# Fitting a nanobody to the helices of a DUF5133 protein

The surface this nanobody covered was mostly helical. An acidic stretch of one helix lay at its center, flanked by arginines and hydrophobic side chains, and a second patch lay toward the C-terminus. The target was a DUF5133 domain-containing protein from Streptomyces, possibly a single domain of it.

Target sequence: MLRPHPTFLYNLLETHAELRDLQAREDSADVRRRLEDVSYTLCVSTGTRTPEAALAAAKALLAGVASQDDSLLAA

Starting nanobody: EVQLVESGGGVVQPGGSLRLSCAASGFIFGDHPMYWYRQAAGIERELIASIDIIDRTSYVKSVKGRFTISRDNSENTMYLQMNSLRAEDTGLYYCAKRALDYYSDPYDPSGADFYWGQGTLVTVSS

All structures and binding effects described here were computed, not measured. Residues are numbered sequentially along each chain, without an antibody numbering scheme.

At the start, the binder's CDR1 loop lay along the central helix, from target Glu14 to Asp21. CDR2 covered target Tyr10 and Leu13 and reached Lys59, Leu62 and Ala63. CDR3 formed salt bridges with target Glu14 and Glu18 and extended to the helix carrying Asp30 and Arg34. Each design was made from the running best, initially this nanobody, and compared with it.

## The central helix and its surroundings

Asparagine in place of Ser50, in CDR2, had an essentially neutral predicted effect. Neither side chain kept a steady contact with the target, and the substitution was not retained.

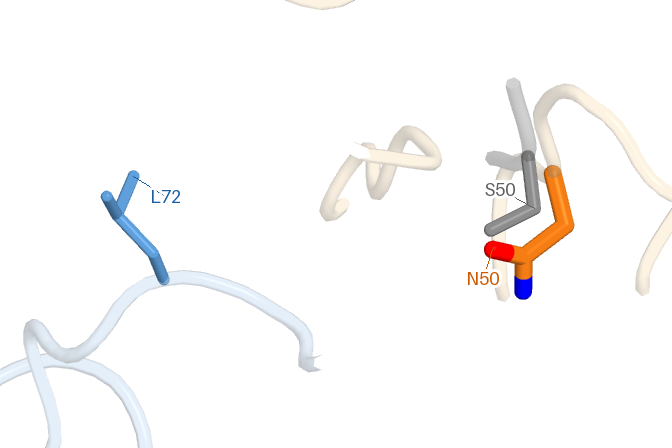
Asparagine in place of binder Ser50 near target Leu72, with the old side chain gray, the new one orange and the target's residues blue. These views use one predicted model apiece and draw its polar contacts as dashes; the text goes by what most predictions agree on, which may be fewer bonds.

The next design put phenylalanine in place of both His32 and Tyr35 in CDR1, and predicted stability stayed about level. His32 had hydrogen-bonded to target Glu18 and Asp21. Phe32 gave up those bonds but lay against target Glu14, Ala17 and Glu18, suggesting that ring packing did much of the work here. Binder position 35 lost only a glancing contact with target Glu14. Neither substitution was kept.

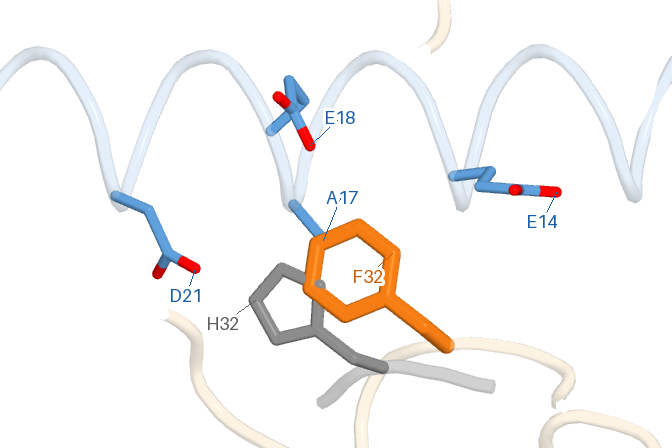
Phenylalanine in place of binder His32, with target Glu14, Ala17, Glu18 and Asp21.

In CDR3, tyrosine in place of Arg98 with valine in place of Leu100 was predicted to destabilize the complex. Arg98 had formed a salt bridge with target Glu14, while Leu100 had met target Glu18 through packing and a backbone hydrogen bond. The design could not be placed reliably on the target, so the loss of a positive charge beside an acidic helix was only a plausible cause.

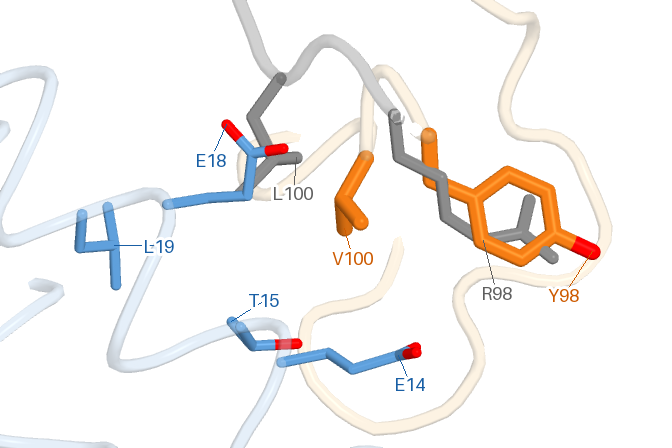
Tyrosine and valine in place of binder Arg98 and Leu100, with target Glu14, Thr15, Glu18 and Leu19.

Methionine in place of Ser58 in CDR2, together with tyrosine in place of Leu100, made little predicted difference. Ser58 had grazed target Leu73, whereas Met58 rested against both it and Ser71. Tyr100 packed against target Glu18 and Leu19 and hydrogen-bonded to Arg34. Those gains may have been offset by the lost bonds from the binder backbone to target Glu18 and from binder Tyr102 to target Asp30. The pair was set aside.

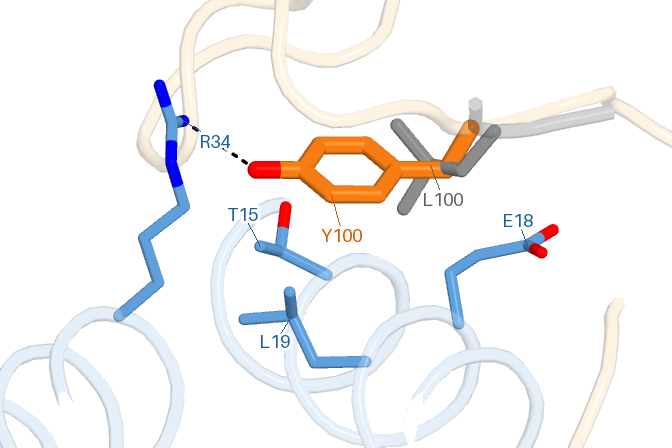
Tyrosine in place of binder Leu100, with target Thr15, Glu18, Leu19 and Arg34.

With glutamine in place of Tyr103 and threonine in place of Asp108, the predicted effect was again neutral. Both CDR3 positions were peripheral. Gln103 brushed target Arg34 where tyrosine had no steady partner, and Thr108 lost a faint contact with target Asn11. Elsewhere, CDR1 gained packing while binder Tyr102 let go of target Asp30 and Val31. The starting nanobody remained the running best.

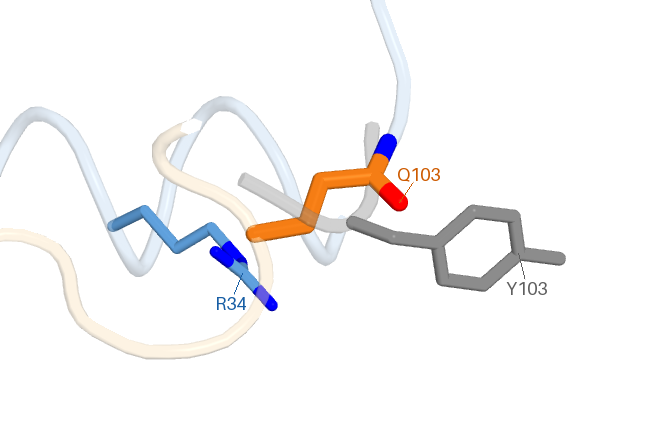
Glutamine in place of binder Tyr103, beside target Arg34.

## CDR1 and CDR3 along the charged helices

Tyrosine in place of His32 was predicted to stabilize the complex, and this design became the running best. Like histidine, Tyr32 packed against target Ala17 and Glu18 and hydrogen-bonded to Asp21, but it also bonded to the backbone of Ala17 and Glu18. A larger ring tipped with a hydroxyl probably suited a site offering both packing and polar partners. Binder Ile28 also settled against target Arg20, although binder Tyr102 lost its bond to target Asp30.

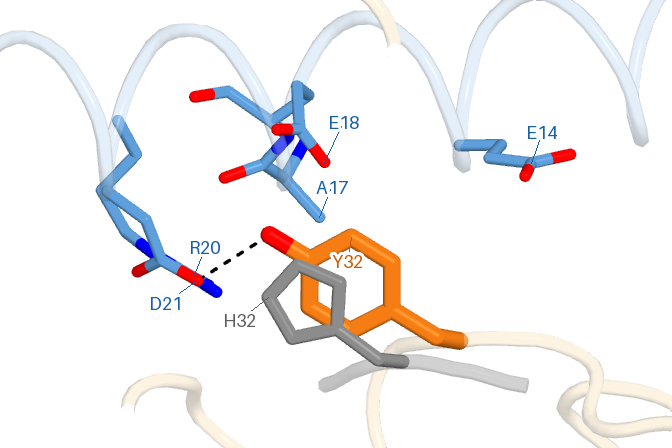
Tyrosine in place of binder His32, with target Glu14, Ala17, Glu18, Arg20 and Asp21.

Glutamate in place of Tyr32, paired with phenylalanine in place of Tyr103, had a strongly negative predicted effect. No dependable binding geometry emerged. Tyr103 had only skimmed target Asp30, so the likelier cause was the exchange of a well-packed ring for a negative charge near target Glu18 and Asp21, though the substitutions were not tested separately.

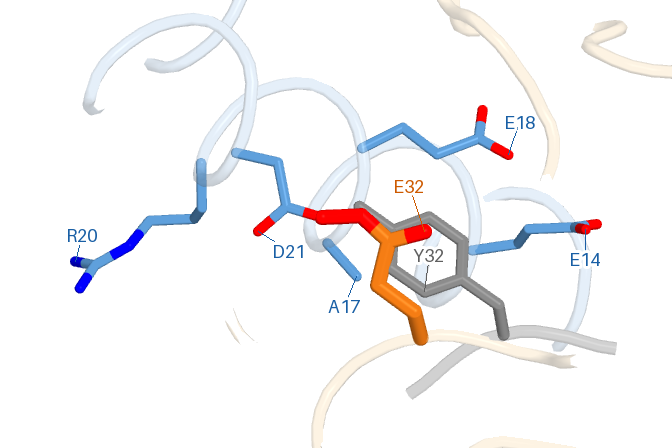
Glutamate in place of binder Tyr32, with target Glu14, Ala17, Glu18, Arg20 and Asp21.

Threonine in place of Tyr32 and phenylalanine in place of Leu100 were together predicted to destabilize the complex greatly. The binder's placement was again too uncertain to show new contacts. Threonine may have been too short to replace the ring, and phenylalanine may have fitted poorly where leucine had lain against target Glu14, Thr15 and Glu18. The earlier tolerance of Tyr100, however, argued against bulk alone being the problem there.

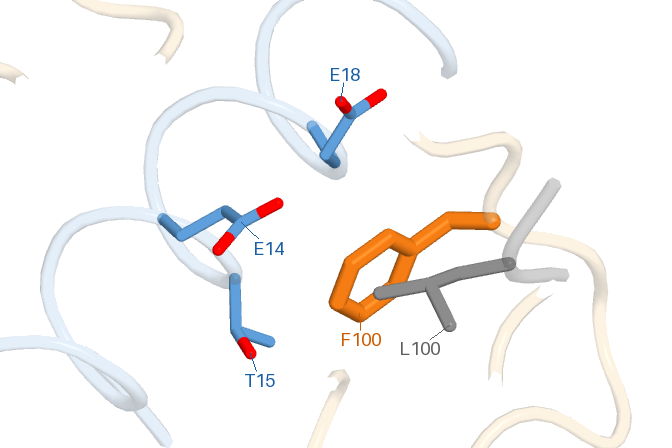
Phenylalanine in place of binder Leu100, with target Glu14, Thr15 and Glu18.

For threonine in place of Ile28 with aspartate in place of Tyr103, the predicted effect was positive. In CDR1, Thr28 gave up isoleucine's packing against target Arg20, kept the backbone hydrogen bond to Asp21 and added a side-chain bond to the same residue. In CDR3, Asp103 replaced a marginal contact with a salt bridge to target Arg34. Either polar pairing could have explained the gain, and both substitutions joined Tyr32 in the running best.

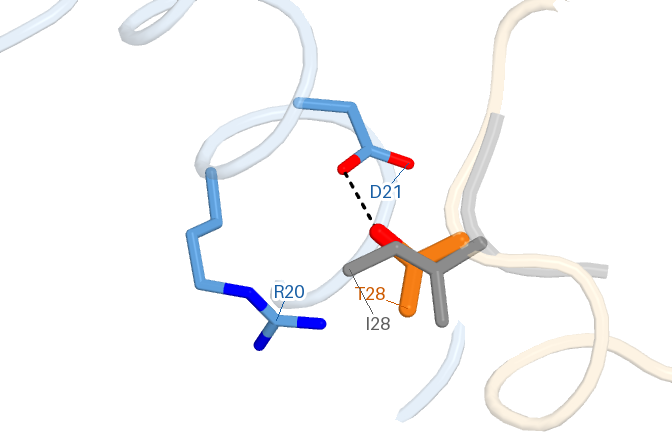
Threonine in place of binder Ile28, with target Arg20 and Asp21.

Serine in place of Thr28, along with glutamate in place of Pro33, had a negative predicted effect. Ser28 preserved the bonds to target Asp21, which pointed toward the other substitution. Pro33 had packed against target Glu14. Glu33 hydrogen-bonded to target Tyr10 and, through its backbone, to Glu14, but it also brought its carboxylate close to that of Glu14. Repulsion, and the lost bond from binder Asp52 to target Tyr10, may have outweighed the new contacts.

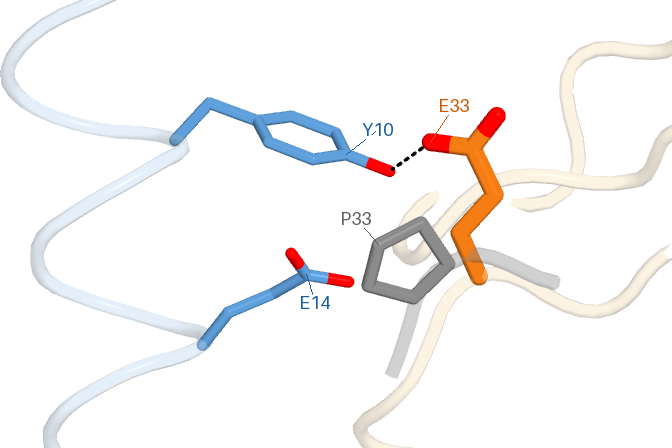
Glutamate in place of binder Pro33, with target Tyr10 and Glu14.

## The C-terminal patch and the start of the central helix

Valine in place of Ser58 plus leucine in place of Pro109 was predicted to stabilize the complex. In the running best, Ser58 had rested on target Leu73, and Val58 covered target Asp70 as well. In CDR3, Pro109 had touched target Asn11, and Leu109 reached both Asn11 and Glu14. Both nonpolar side chains seemed to broaden the packing, so neither could take sole credit. The pair was carried forward.

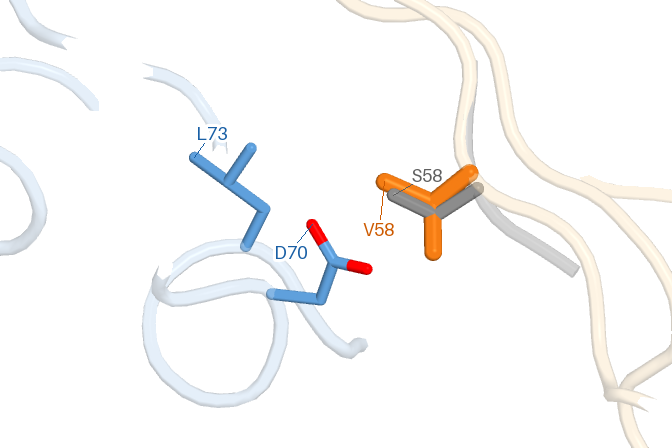
Valine in place of binder Ser58, with target Asp70 and Leu73.

When leucine was put in place of Pro33, the predicted effect was negative. The local contacts did not explain why, since Leu33 kept proline's packing against target Glu14, added a backbone bond to it and reached target Tyr10. Elsewhere, binder Ile53 lost its packing against that tyrosine, and binder Tyr107 lost its backbone bond to target Asn11. Given the Glu33 design too, compact, rigid proline may have helped its neighbors sit properly.

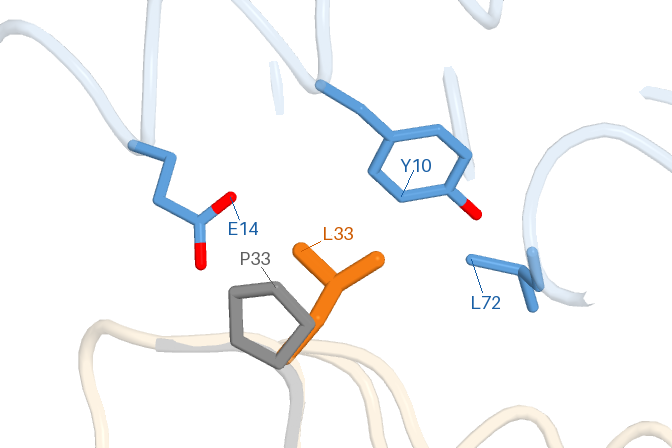
Leucine in place of binder Pro33, with target Tyr10, Glu14 and Leu72.

A design with asparagine in place of Phe27 and isoleucine in place of Arg56 was predicted to destabilize the complex severely. From CDR2, Arg56 had hydrogen-bonded to the backbone of target Leu62, Ala63 and Val65, where a helix ends. Arginine suits the exposed carbonyls at such a site, while isoleucine's side chain cannot bond to them. The binder adopted a different pose, with Ile56 against target Arg34. In CDR1, Asn27 lost only a light contact with target Asp21, though removing the ring may also have unsettled the loop.

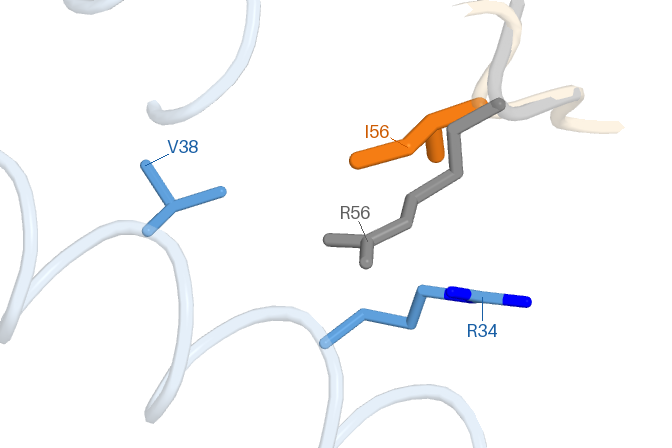
Isoleucine in place of binder Arg56, with target Arg34 and Val38 and the old binder laid onto the new pose.

## Around target Glu18 and Arg34

Tryptophan in place of Tyr102, in CDR3, left predicted stability about the same. Trp102 retained the packing against target Asp30 and the backbone bond to Arg34, and its larger ring also lay against target Leu22 and Arg34. Binder Val58 meanwhile lost contact with target Asp70. The extra surface brought no clear benefit, so tyrosine stayed.

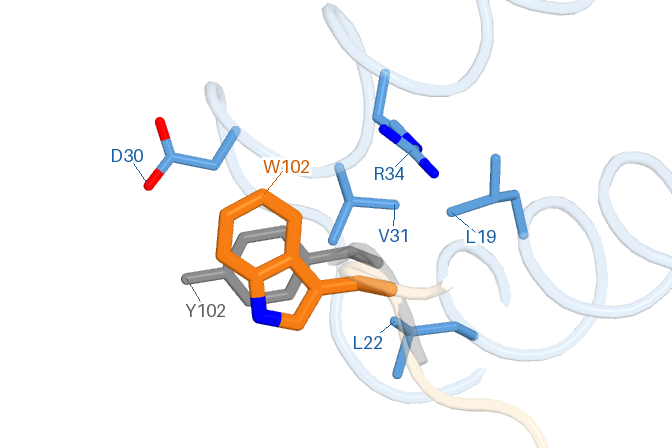
Tryptophan in place of binder Tyr102, with target Leu19, Leu22, Asp30, Val31 and Arg34.

The predicted effect of methionine in place of Tyr32 was strongly negative. Met32 still touched target Ala17 and Glu18, but it lost the bonds to their backbone and all contact with Asp21. Binder Val58 also came away from target Asp70 and Leu73. Because phenylalanine had earlier matched histidine without hydrogen bonds, the missing flat ring probably mattered along with the missing hydroxyl.

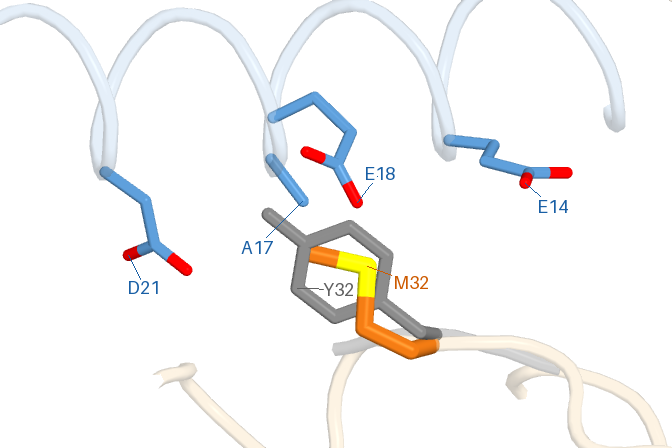
Methionine in place of binder Tyr32, with target Glu14, Ala17, Glu18 and Asp21.

Histidine in place of Leu100, combined with serine in place of Tyr102, was predicted to destabilize the complex markedly. His100 kept leucine's packing against target Glu14 and Glu18 and added a bond to Glu18. Ser102 lost tyrosine's hold on target Asp30 and Arg34 and merely brushed Asn11 and Thr15. The binder shifted, breaking the bonds from its Arg56 to target Ala63 and Val65. A large ring at position 102 may have braced CDR3, although this design did not isolate that effect.

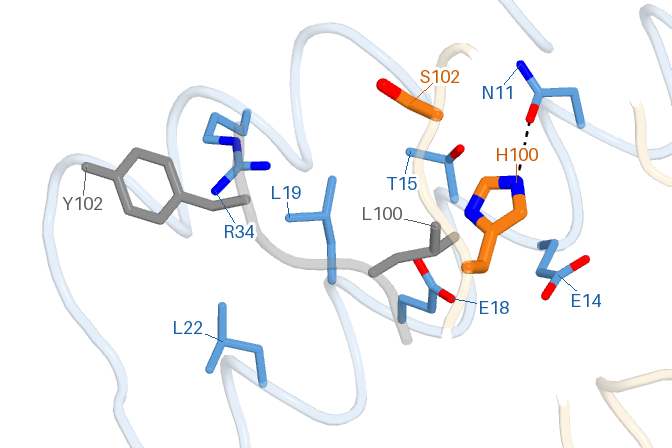
Histidine and serine in place of binder Leu100 and Tyr102, with target residues including Asn11, Glu14, Thr15, Glu18 and Arg34.

Serine in place of Arg56 with arginine in place of Leu100 had a large negative predicted effect. The short Ser56 lost the bonds to the target's helix end and only grazed target Ala66 and Leu73. Arg100 stayed against target Glu18 and bonded to Thr15, but it left Glu14 and formed no salt bridge. Binder Asp103 also came near the like charge of target Asp30. Both designs lacking Arg56 fared badly, suggesting that it served as an anchor, though each carried a second substitution.

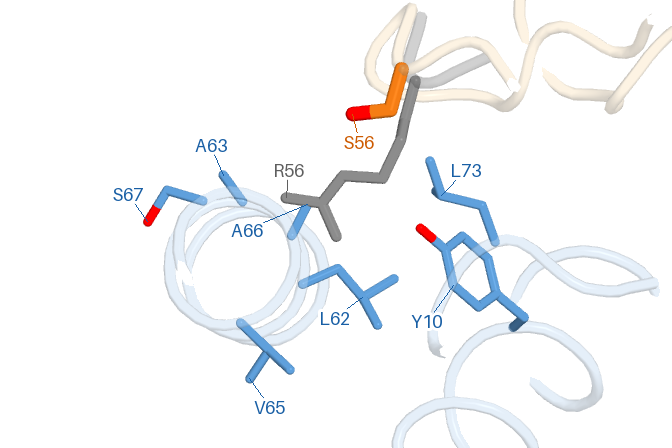
Serine in place of binder Arg56, with target residues including Leu62, Ala63, Val65, Ala66 and Leu73.

## The whole interface

The best design overall carried Thr28, Tyr32, Val58, Asp103 and Leu109. Together these substitutions were predicted to stabilize the complex greatly relative to the start, and the interface was modelled with confidence.

Final nanobody: EVQLVESGGGVVQPGGSLRLSCAASGFTFGDYPMYWYRQAAGIERELIASIDIIDRTVYVKSVKGRFTISRDNSENTMYLQMNSLRAEDTGLYYCAKRALDYDSDPYDLSGADFYWGQGTLVTVSS

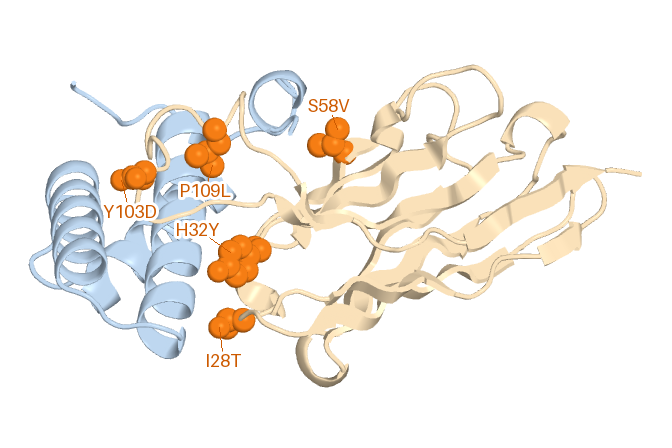
The final complex, with the target pale blue, the binder pale orange and the side chains that differ from the start as orange spheres.

For this target, the predictions most clearly favored an aromatic ring at binder position 32, ideally tyrosine, which packed against the central helix and hydrogen-bonded to it. Around that ring they favored proline at 33 and complementary charges, with binder Asp31 facing target Arg20 and binder Lys97 and Arg98 facing target Glu18 and Glu14. Farther out, they favored an arginine at binder position 56 for the helix end and a large aromatic residue at 102.

Other preferences emerged only in pairs. A small hydroxyl side chain at binder position 28 went with an acid at 103, facing target Asp21 and Arg34 respectively, and nonpolar packing at binder position 58 went with the same at 109. Binder position 100 tolerated tyrosine, but no design that replaced its leucine came out ahead. The predictions argued against a nonaromatic residue at binder position 32, a larger side chain at 33, new acids facing the central helix, and combinations that removed binder Arg56, Arg98 or the ring at 102.